Student: The target is the cyclic lactone autoinducer peptide: MRKLINKIKEKFERTVIMMAMLFAQRVILGKCEFEQVPAKLKKQVAGILIDECGMPEVVPSEFGGTKDAETA

The starting antibody Fv, numbered sequentially along each chain, is: VH: EVQLVQSGAEVKKPGSSVKVSCKASGGTFSIYIISWVRQAPGQGLEWMGGIFPYNGRTNYAQKFQGRVTITADESTSTAYMELSSLRSEDTAVYYCARALFGPDGADYLLFSWGQGTLVTVSS VL: NFMLTQPHSVSESPGKTVTISCTRSSGSIEMYPVYWYQQRPGSAPTTVIYRGYFRPSGVPDRFSGSIDSSSNSASLTISGLKTEDEADYYCQSGDGSPNRPVFGGGTKLTVL

Backbone model:
């Protein structure tokens, strides 16, 4: 029972991180704006963009990025 | 912070094989392409191939098809590149790099690079 | 198949401005975003421009990128040259299918 529950949880978490990654790619590649990322994924996508990819310039300051500073 | 650390320099004889490792720390290993790029002394950058650890899919440059094998081990967050039938012209620094690419294939960004591994092929 | 052509070398004095070109042999440069990498001697490459125009965090604002559709080329411009800018510079782009990066031949920048 616990082994099956843990496998389902791991597969779900793997799917969620892949979805967040796909949106991060679209933002970096200019295929969508960060604001178009689903609300439930925004924090995770911001973390990927800032902390893993080193691109705070595509993330609004509300989520820890520097995008707003560029437009001034 | 995401870092890629590669295995140490190697000296090889013609006809042998070399296997270079690339260990990732920080971030999520499975969701980034691990790409391999080499640079012969005094020469430019040459893409060899890459792997997407999430599903294990590989893509190789035509020049290296049949001689290169790229693998990844999610449990150790490590990618490997093995080049067989070595020749003196394979003497180069071999880099691994993390990459993002678009689903249409128009973009390929190598955003984080390992330190490089010198492979010397001599008699 | 396509190629990215860069000048083999460029040189300029400290404080001056240099421009490194990258010309795509086929396919529109507007459809295939250009990336620029700096490689100092003995070091791995680092990204200085992505998607033709944008600087990653930590890259000095004296680095800028541009696209000229009429010549099918991208350019890297470095103003206020410093001796630490002496490096090799590579442009890189994709071809869509197969899904692979293609590098330019590289440009050695000398700061005299």
């Amino acid at each position: 029972m616990r082994k099956l529950i843990n496998k389902i949880k791991e597969k779900f978490e793997r799917t969620v991180i892949m979805m967040a990654m796909l949106f991060a790619q679209r933002v970096i590649l200019g295929k969508c704006e960060f604001e178009q990322v689903p609300a439930k994924l925004k924090k995770q996508v911001a973390g990927i963009l800032i902390d893993e990819c080193g691109m705070p310039e595509v993330v609004p300051s509300e989520f820890g990025g520097t995008k707003d500073a560029e437009t001034a | 912070e995401v870092q890629l650390v590669q295995s140490g320099a190697e000296v090889k004889k013609p006809g042998s094989s070399v296997k270079v490792s690339c260990k990732a720390s920080g971030g999520t290993f499975s969701i980034y392409i691990i790409s391999w790029v080499r640079q012969a002394p005094g020469q430019g950058l040459e893409w060899m191939g890459g792997i997407f650890p999430y599903n294990g899919r590989t893509n190789y440059a035509q020049k290296f098809q049949g001689r290169v094998t790229i693998t990844a081990d999610e449990s150790t967050s490590t990618a490997y590149m093995e080049l067989s039938s070595l020749r003196s012209e394979d003497t180069a620094v071999y880099y691994c790099a993390r990459a993002l690419f678009g689903p249409d294939g128009a973009d390929y960004l190598l955003f984080s690079w390992g330190q490089g591994t010198l492979v010397t092929v001599s008699s | 198949n396509f190629m990215l052509t860069q000048p083999h070398s460029v040189s300029e004095s400290p404080g001056k401005t240099v421009t490194i070109s990258c010309t795509r042999s086929s396919g529109s440069i507007e459809m295939y975003p250009v990336y620029w990498y700096q490689q100092r001697p003995g070091s791995a490459p680092t990204t200085v421009i992505y998607r033709g125009y944008f600087r990653p965090s930590g890259v000095p604002d004296r680095f800028s990128g541009s696209i000229d559709s009429s010549s099918n080329s991208a350019s890297l411009t470095i103003s206020g040259l410093k001796t630490e800018d002496e490096a090799d510079y590579y442009c890189q782009s994709g071809d869509g299918s197969p899904n692979r990066p293609v590098f330019g031949g590289g440009t050695k920048l000398t700061v005299l």

How does it sit?

Tutor: None of these binders has been made or tested, so structures and binding effects alike are predictions. Heavy-chain Ile31, Tyr32, Phe52, Tyr54 and Leu100 cover a helical patch formed by the target's Arg14, Ile17, Met18 and Met21. Heavy-chain Tyr32 also hydrogen-bonds to target Glu52, while light-chain Tyr50 lies against target Met55 and Glu57.

Student: The first mutant combines heavy-chain F101T and light-chain R55F. Phe101 has a backbone hydrogen bond to target Gln25, and Arg55 grazes target Glu57. Is predicted binding increased, decreased or unchanged?

Tutor: Increased, so this becomes the baseline. Both positions keep their contacts. The start of the heavy chain gains backbone bonds to target Asp51 and Glu52, while light-chain Arg51 loses its bond to target Ile28. A shift in seating may explain the gain, but neither swap can be credited alone.

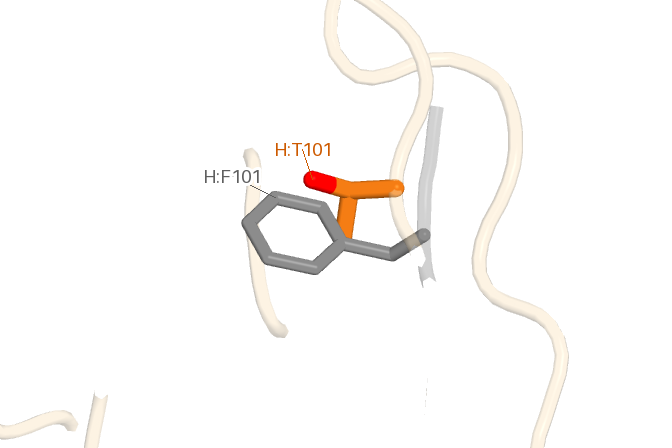
Heavy-chain F101T, old side chain gray and new orange, with no target residue (blue in other close-ups) near enough to draw. The close-ups each come from a single predicted structure, whose polar contacts are dashed; the text counts only contacts that most of the models share.

Student: Heavy-chain Ile31 rests on target Ile17, Met18 and Met21, and heavy-chain Gly102 brushes target Leu29. Would ordering I31K with G102F be expected to give me a better binder?

Tutor: No, a far worse one, with no reliable pose. A charge on that oily patch could be costly, as could a bulky ring replacing a flexible glycine.

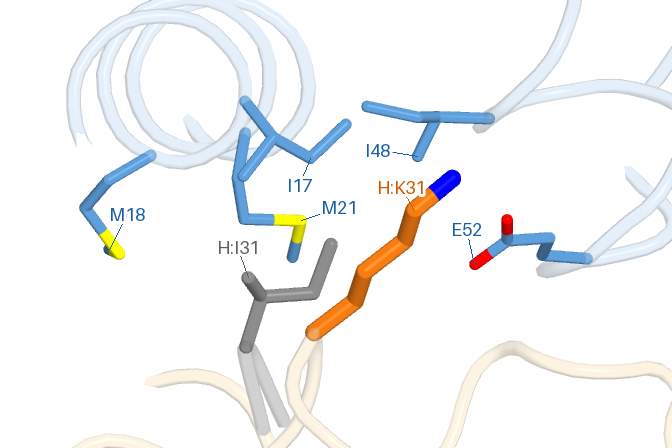
Heavy-chain I31K laid onto the baseline pose, with target Ile17, Met18, Met21, Ile48 and Glu52.

Student: Heavy-chain Leu109 leans on target Leu29. Up, down or flat: predicted binding after L109D?

Tutor: Sharply down, and the mutant cannot be placed with confidence. Aspartate probably fails because it must shed water beside a leucine that offers its charge nothing.

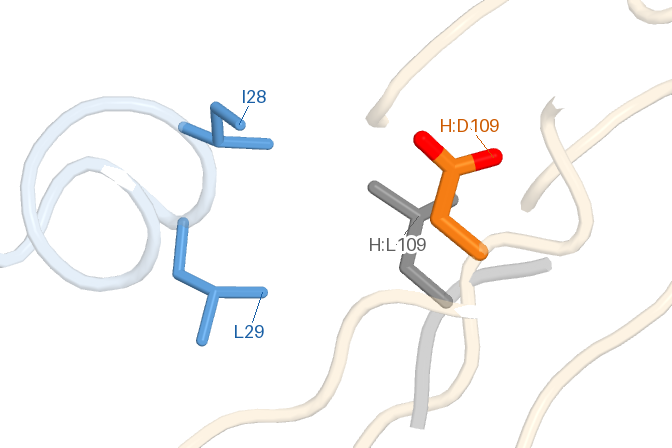
Heavy-chain L109D beside target Ile28 and Leu29.

Student: Heavy-chain Tyr32 contacts target Met21, Glu52 and Cys53, hydrogen-bonding to the glutamate, and heavy-chain Thr101 bonds through its backbone to target Gln25. After Y32M with T101V, does predicted binding go down?

Tutor: Yes, it goes down. Val101 keeps the backbone bond, but Met32 hardly reaches target Glu52. Heavy-chain Arg98 gains a salt bridge to that glutamate, yet heavy-chain Thr28 loses a bond to it, and packing on target Met18 and Met21 thins. Losing tyrosine is the likelier cause, though the swaps aren't separated.

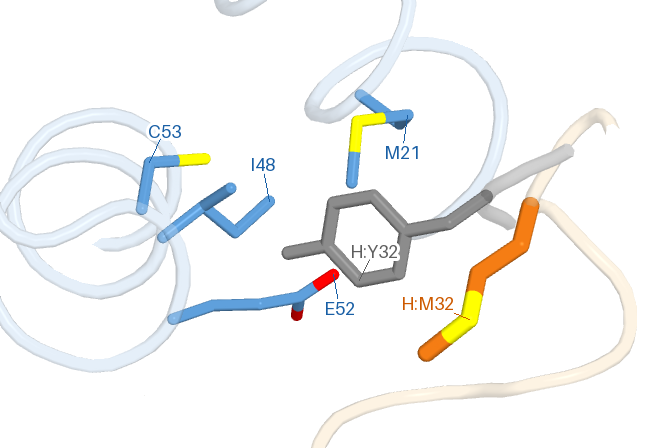
Heavy-chain Y32M with target Met21, Ile48, Glu52 and Cys53.

Student: Light-chain Pro56 just skims target Glu57. How would you classify the predicted effect of P56R on binding?

Tutor: Greatly decreased. Arg56 bonds to the backbone of target Cys53, but heavy-chain Leu100 comes off target Met21. The new bond may not repay the disturbed packing, although these contacts hardly explain so large a drop.

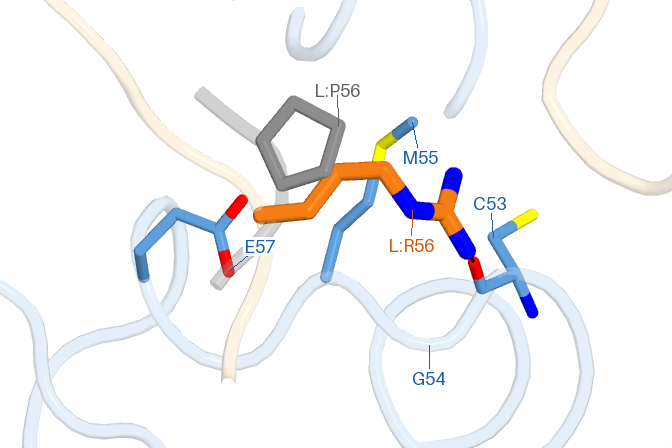
Light-chain P56R near target Cys53, Gly54, Met55 and Glu57.

Student: Heavy-chain Leu100 sits against target Met21, Gln25 and Ile28, and light-chain Arg51 against target Gly30. Should I expect a better binder from L100V with R51S?

Tutor: No, a much worse one is predicted. Val100 touches target Gln25, Ile28 and Leu29, while Ser51 only grazes Leu29. Heavy-chain Ile31 leaves target Ile17, and heavy-chain Tyr32 loses target Met21 and its bond to Glu52. Shrinking both side chains may loosen the wider fit.

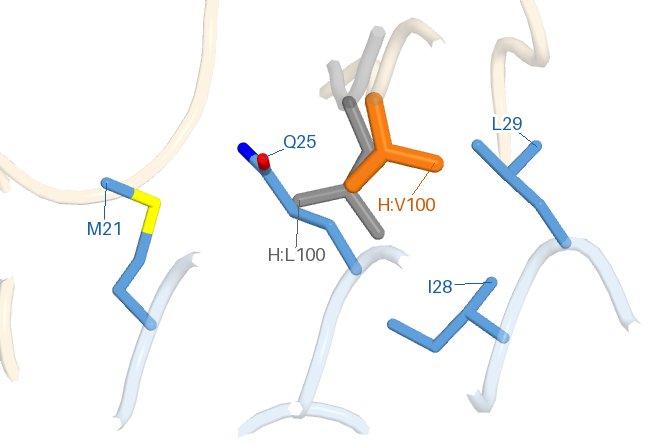
Heavy-chain L100V among target Met21, Gln25, Ile28 and Leu29.

Student: Heavy-chain Gly27 scarcely meets target Glu52, which heavy-chain Tyr32 holds along with target Met21 and Cys53. Is modelled binding up, down or flat after G27K with Y32L?

Tutor: Down. Lys27 makes a backbone bond to target Glu52 and heavy-chain Thr28 adds packing, but Leu32 keeps only target Met21, which heavy-chain Leu100 loses. The additions probably cannot replace tyrosine's ring and hydroxyl.

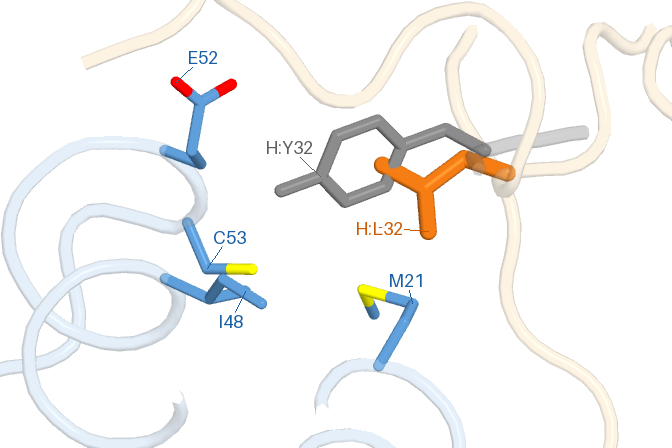
Heavy-chain Y32L with target Met21, Ile48, Glu52 and Cys53.

Student: Heavy-chain Thr28 hydrogen-bonds to target Glu52 through both backbone and side chain. Does predicted binding fall after T28E?

Tutor: Yes, steeply, and no trustworthy pose emerges. The swap replaces a small hydrogen-bond donor with an acid facing another acid, so repulsion is the likely reason.

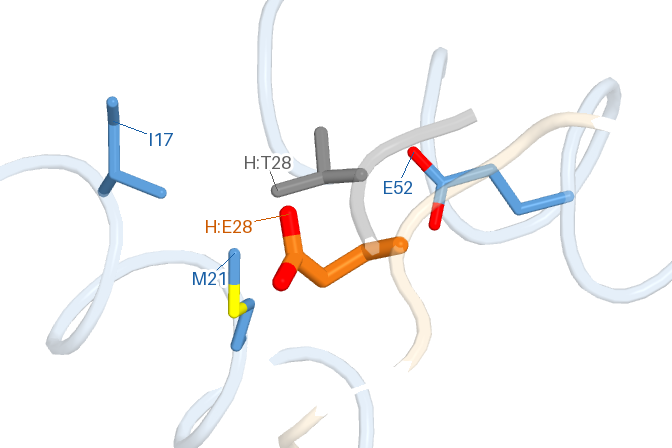
Heavy-chain T28E near target Ile17, Met21 and Glu52.

Student: Heavy-chain Phe52 covers target Met18, and heavy-chain Arg98 lightly touches target Glu52. With F52Y and R98Q, is computed binding increased, decreased or unchanged?

Tutor: Decreased by a wide margin, with no dependable pose to inspect. A hydroxyl beside the methionine might hurt, or the loss of positive charge near the glutamate might.

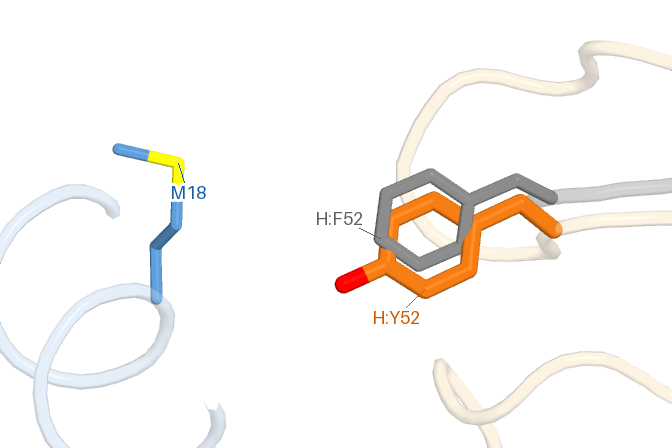
Heavy-chain F52Y beside target Met18.

Student: Heavy-chain Ile31 spans target Ile17, Met18 and Met21, and heavy-chain Leu109 meets target Leu29. Would I31M with L109Y give a better predicted binder?

Tutor: No, a far worse one. Met31 lets go of target Ile17, and Tyr109 moves to target Ile28 and Met55. Polar bonds form to target Leu29 and Lys31, but other heavy-chain contacts with target Arg14, Met18 and Met21 disappear. The longer side chains may lever the antibody off that patch.

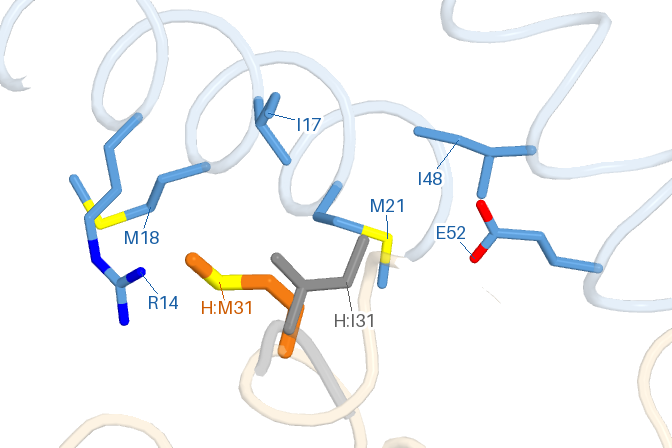
Heavy-chain I31M with target residues including Arg14, Ile17, Met18 and Met21.

Student: Light-chain Phe54 lies against target Glu57. Up, down or flat: predicted binding after F54R?

Tutor: Up, and this is the new baseline. Arg54 has no persistent target contact here, so contacts don't explain the gain. A positive, water-friendly side chain may suit this acidic neighborhood, but that is a guess.

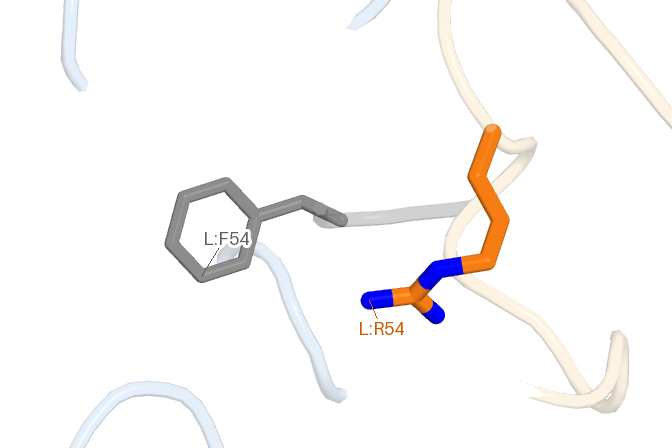
Light-chain F54R, the old binder laid onto the new pose, with no target residue near enough to draw.

Student: Heavy-chain Leu100 still touches target Met21, Gln25 and Ile28, and light-chain Pro56 still skims target Glu57. After L100I with P56R, does predicted binding go down?

Tutor: No, it goes up instead, and both swaps join the baseline. Ile100 meets target Gln25, Ile28 and Leu29, Arg56 bonds to the backbone of target Cys53, and light-chain Tyr50 gains packing against target Met55. P56R alone made that same bond and fared badly, so its effect seems to depend on context, perhaps Ile100 or light-chain Arg54. Valine reached the same residues as Ile100 in a mutant that also lost light-chain Arg51, so we cannot tell whether isoleucine's extra carbon matters.

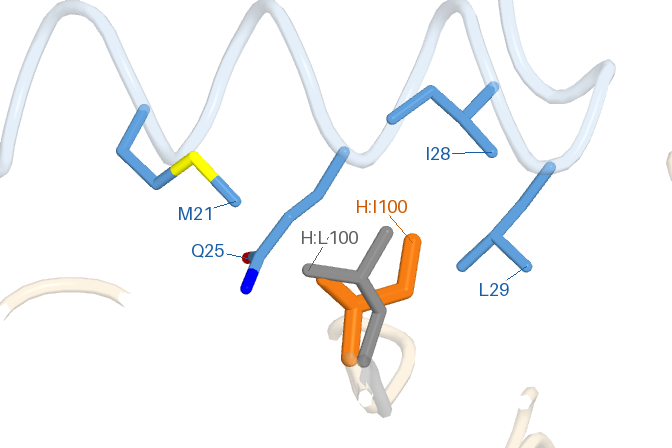
Heavy-chain L100I among target Met21, Gln25, Ile28 and Leu29.

Student: In this baseline, light-chain Arg54 forms a salt bridge with target Glu70. How would you classify predicted binding after R54L?

Tutor: About unchanged, so the baseline keeps arginine. Leu54 finds no lasting contact, and heavy-chain Arg98 loses a bond to the backbone of target Glu52. The salt bridge looks dispensable, which weakens charge as the explanation for F54R.

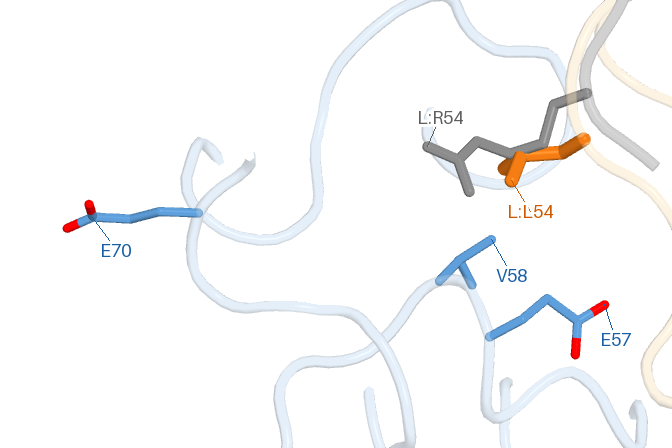
Light-chain R54L near target Glu57, Val58 and Glu70.

Student: Heavy-chain Pro53 brushes target Arg14, and light-chain Tyr35 rests on target Leu29. Would ordering P53L with Y35M get me a better predicted binder?

Tutor: No, a much worse one, whose placement is uncertain. Proline may hold its loop in shape, and the aromatic ring may support the target's leucine. Either loss could be responsible.

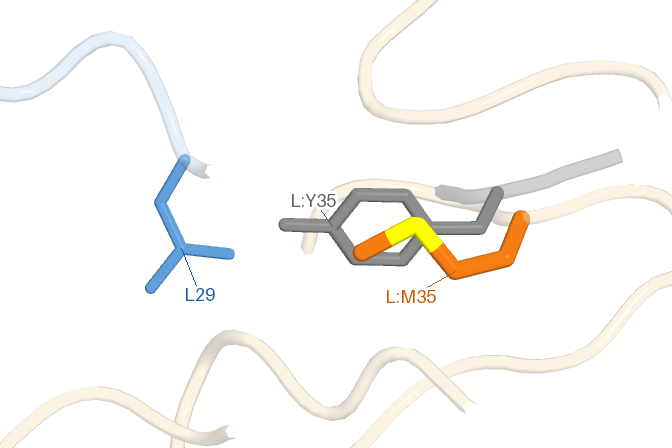
Light-chain Y35M beside target Leu29.

Student: Heavy-chain Tyr32 retains its packing on target Met21, Glu52 and Cys53, plus its hydrogen bond. Up, down or flat: computed binding after Y32N alone?

Tutor: Far down. Asn32 barely reaches target Cys53, and other heavy-chain residues lose packing on target Met18 and a bond to Arg14. Asparagine is polar but apparently too short, and the tyrosine seems to steady the surrounding interface too.

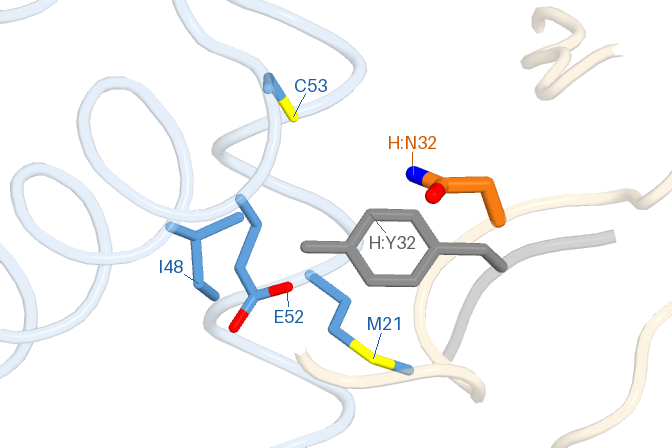
Heavy-chain Y32N with target Met21, Ile48, Glu52 and Cys53.

Student: Light-chain Tyr35 sits against target Leu29. Does predicted binding drop after Y35F?

Tutor: No, it stays about level, and the baseline keeps tyrosine. Phe35 preserves the contact, suggesting that the ring does the work and the hydroxyl adds little.

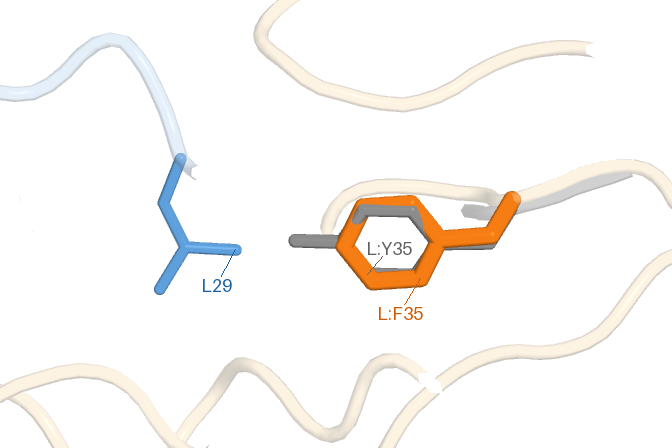
Light-chain Y35F beside target Leu29.

Student: Heavy-chain Ile31 covers target Ile17, Met18 and Met21, while heavy-chain Tyr32 holds target Met21, Glu52 and Cys53. With I31L and Y32F, is predicted binding increased, decreased or unchanged?

Tutor: Strongly decreased. Leu31 gains a backbone bond to target Gln25 but loses Ile17. Phe32 keeps target Met21 and Cys53 but loses Glu52. Despite new contacts elsewhere, heavy-chain Phe52 leaves target Met18 and heavy-chain Tyr54 leaves target Arg14. Altered branching, the missing hydroxyl or both probably upset the fit.

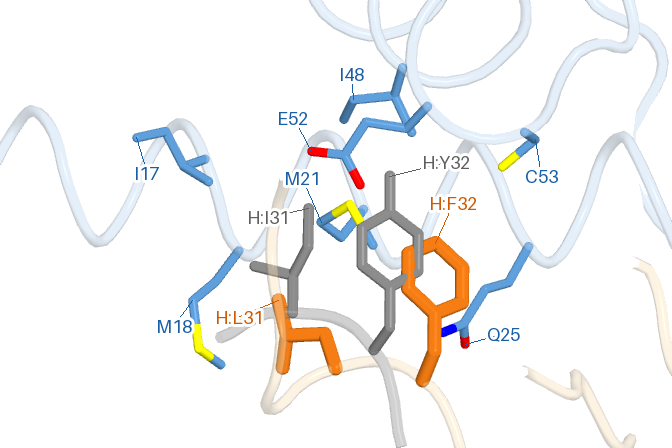
Heavy-chain I31L and Y32F with target residues including Ile17, Met18, Met21, Gln25 and Glu52.

Student: Which design is best overall?

Tutor: The one carrying heavy-chain L100I and F101T with light-chain F54R, R55F and P56R. It is predicted to bind far better than the start, with a confidently modelled interface: VH: EVQLVQSGAEVKKPGSSVKVSCKASGGTFSIYIISWVRQAPGQGLEWMGGIFPYNGRTNYAQKFQGRVTITADESTSTAYMELSSLRSEDTAVYYCARAITGPDGADYLLFSWGQGTLVTVSS VL: NFMLTQPHSVSESPGKTVTISCTRSSGSIEMYPVYWYQQRPGSAPTTVIYRGYRFRSGVPDRFSGSIDSSSNSASLTISGLKTEDEADYYCQSGDGSPNRPVFGGGTKLTVL

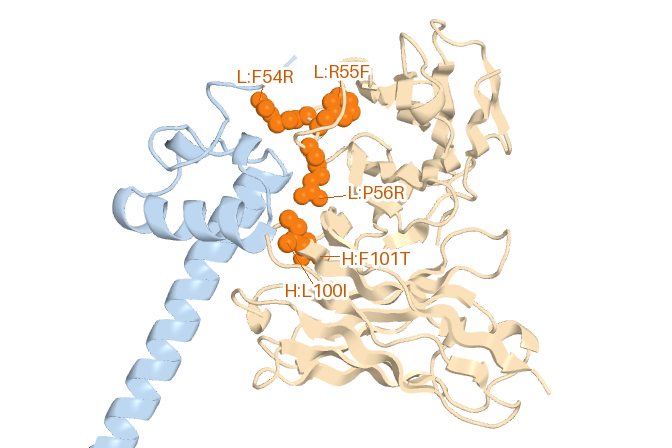
The final complex, target pale blue and binder pale orange, with side chains that differ from the start as orange spheres.

Student: So what does this target want from a binder?

Tutor: The predictions favor closely fitted hydrophobic side chains on two patches. Heavy-chain Ile31, Phe52 and Tyr54 cover the one formed by target Ile17, Met18 and Met21. Heavy-chain Ile100 and Leu109, with an aromatic ring at light-chain position 35, cover target Ile28 and Leu29.

They also favor hydrogen-bond donors around target Glu52: heavy-chain Thr28 and Tyr32. Every mutant replacing that tyrosine fares worse. Light-chain Tyr50 and Arg51 extend the interface to target Glu57 and Glu33, while light-chain position 54 accepts arginine or leucine, and light-chain Arg56 is favored only in combination.

They argue against putting charges on the oily patches, placing an acid beside target Glu52, or gaining a polar bond at the cost of packing on target Ile17 and Met18.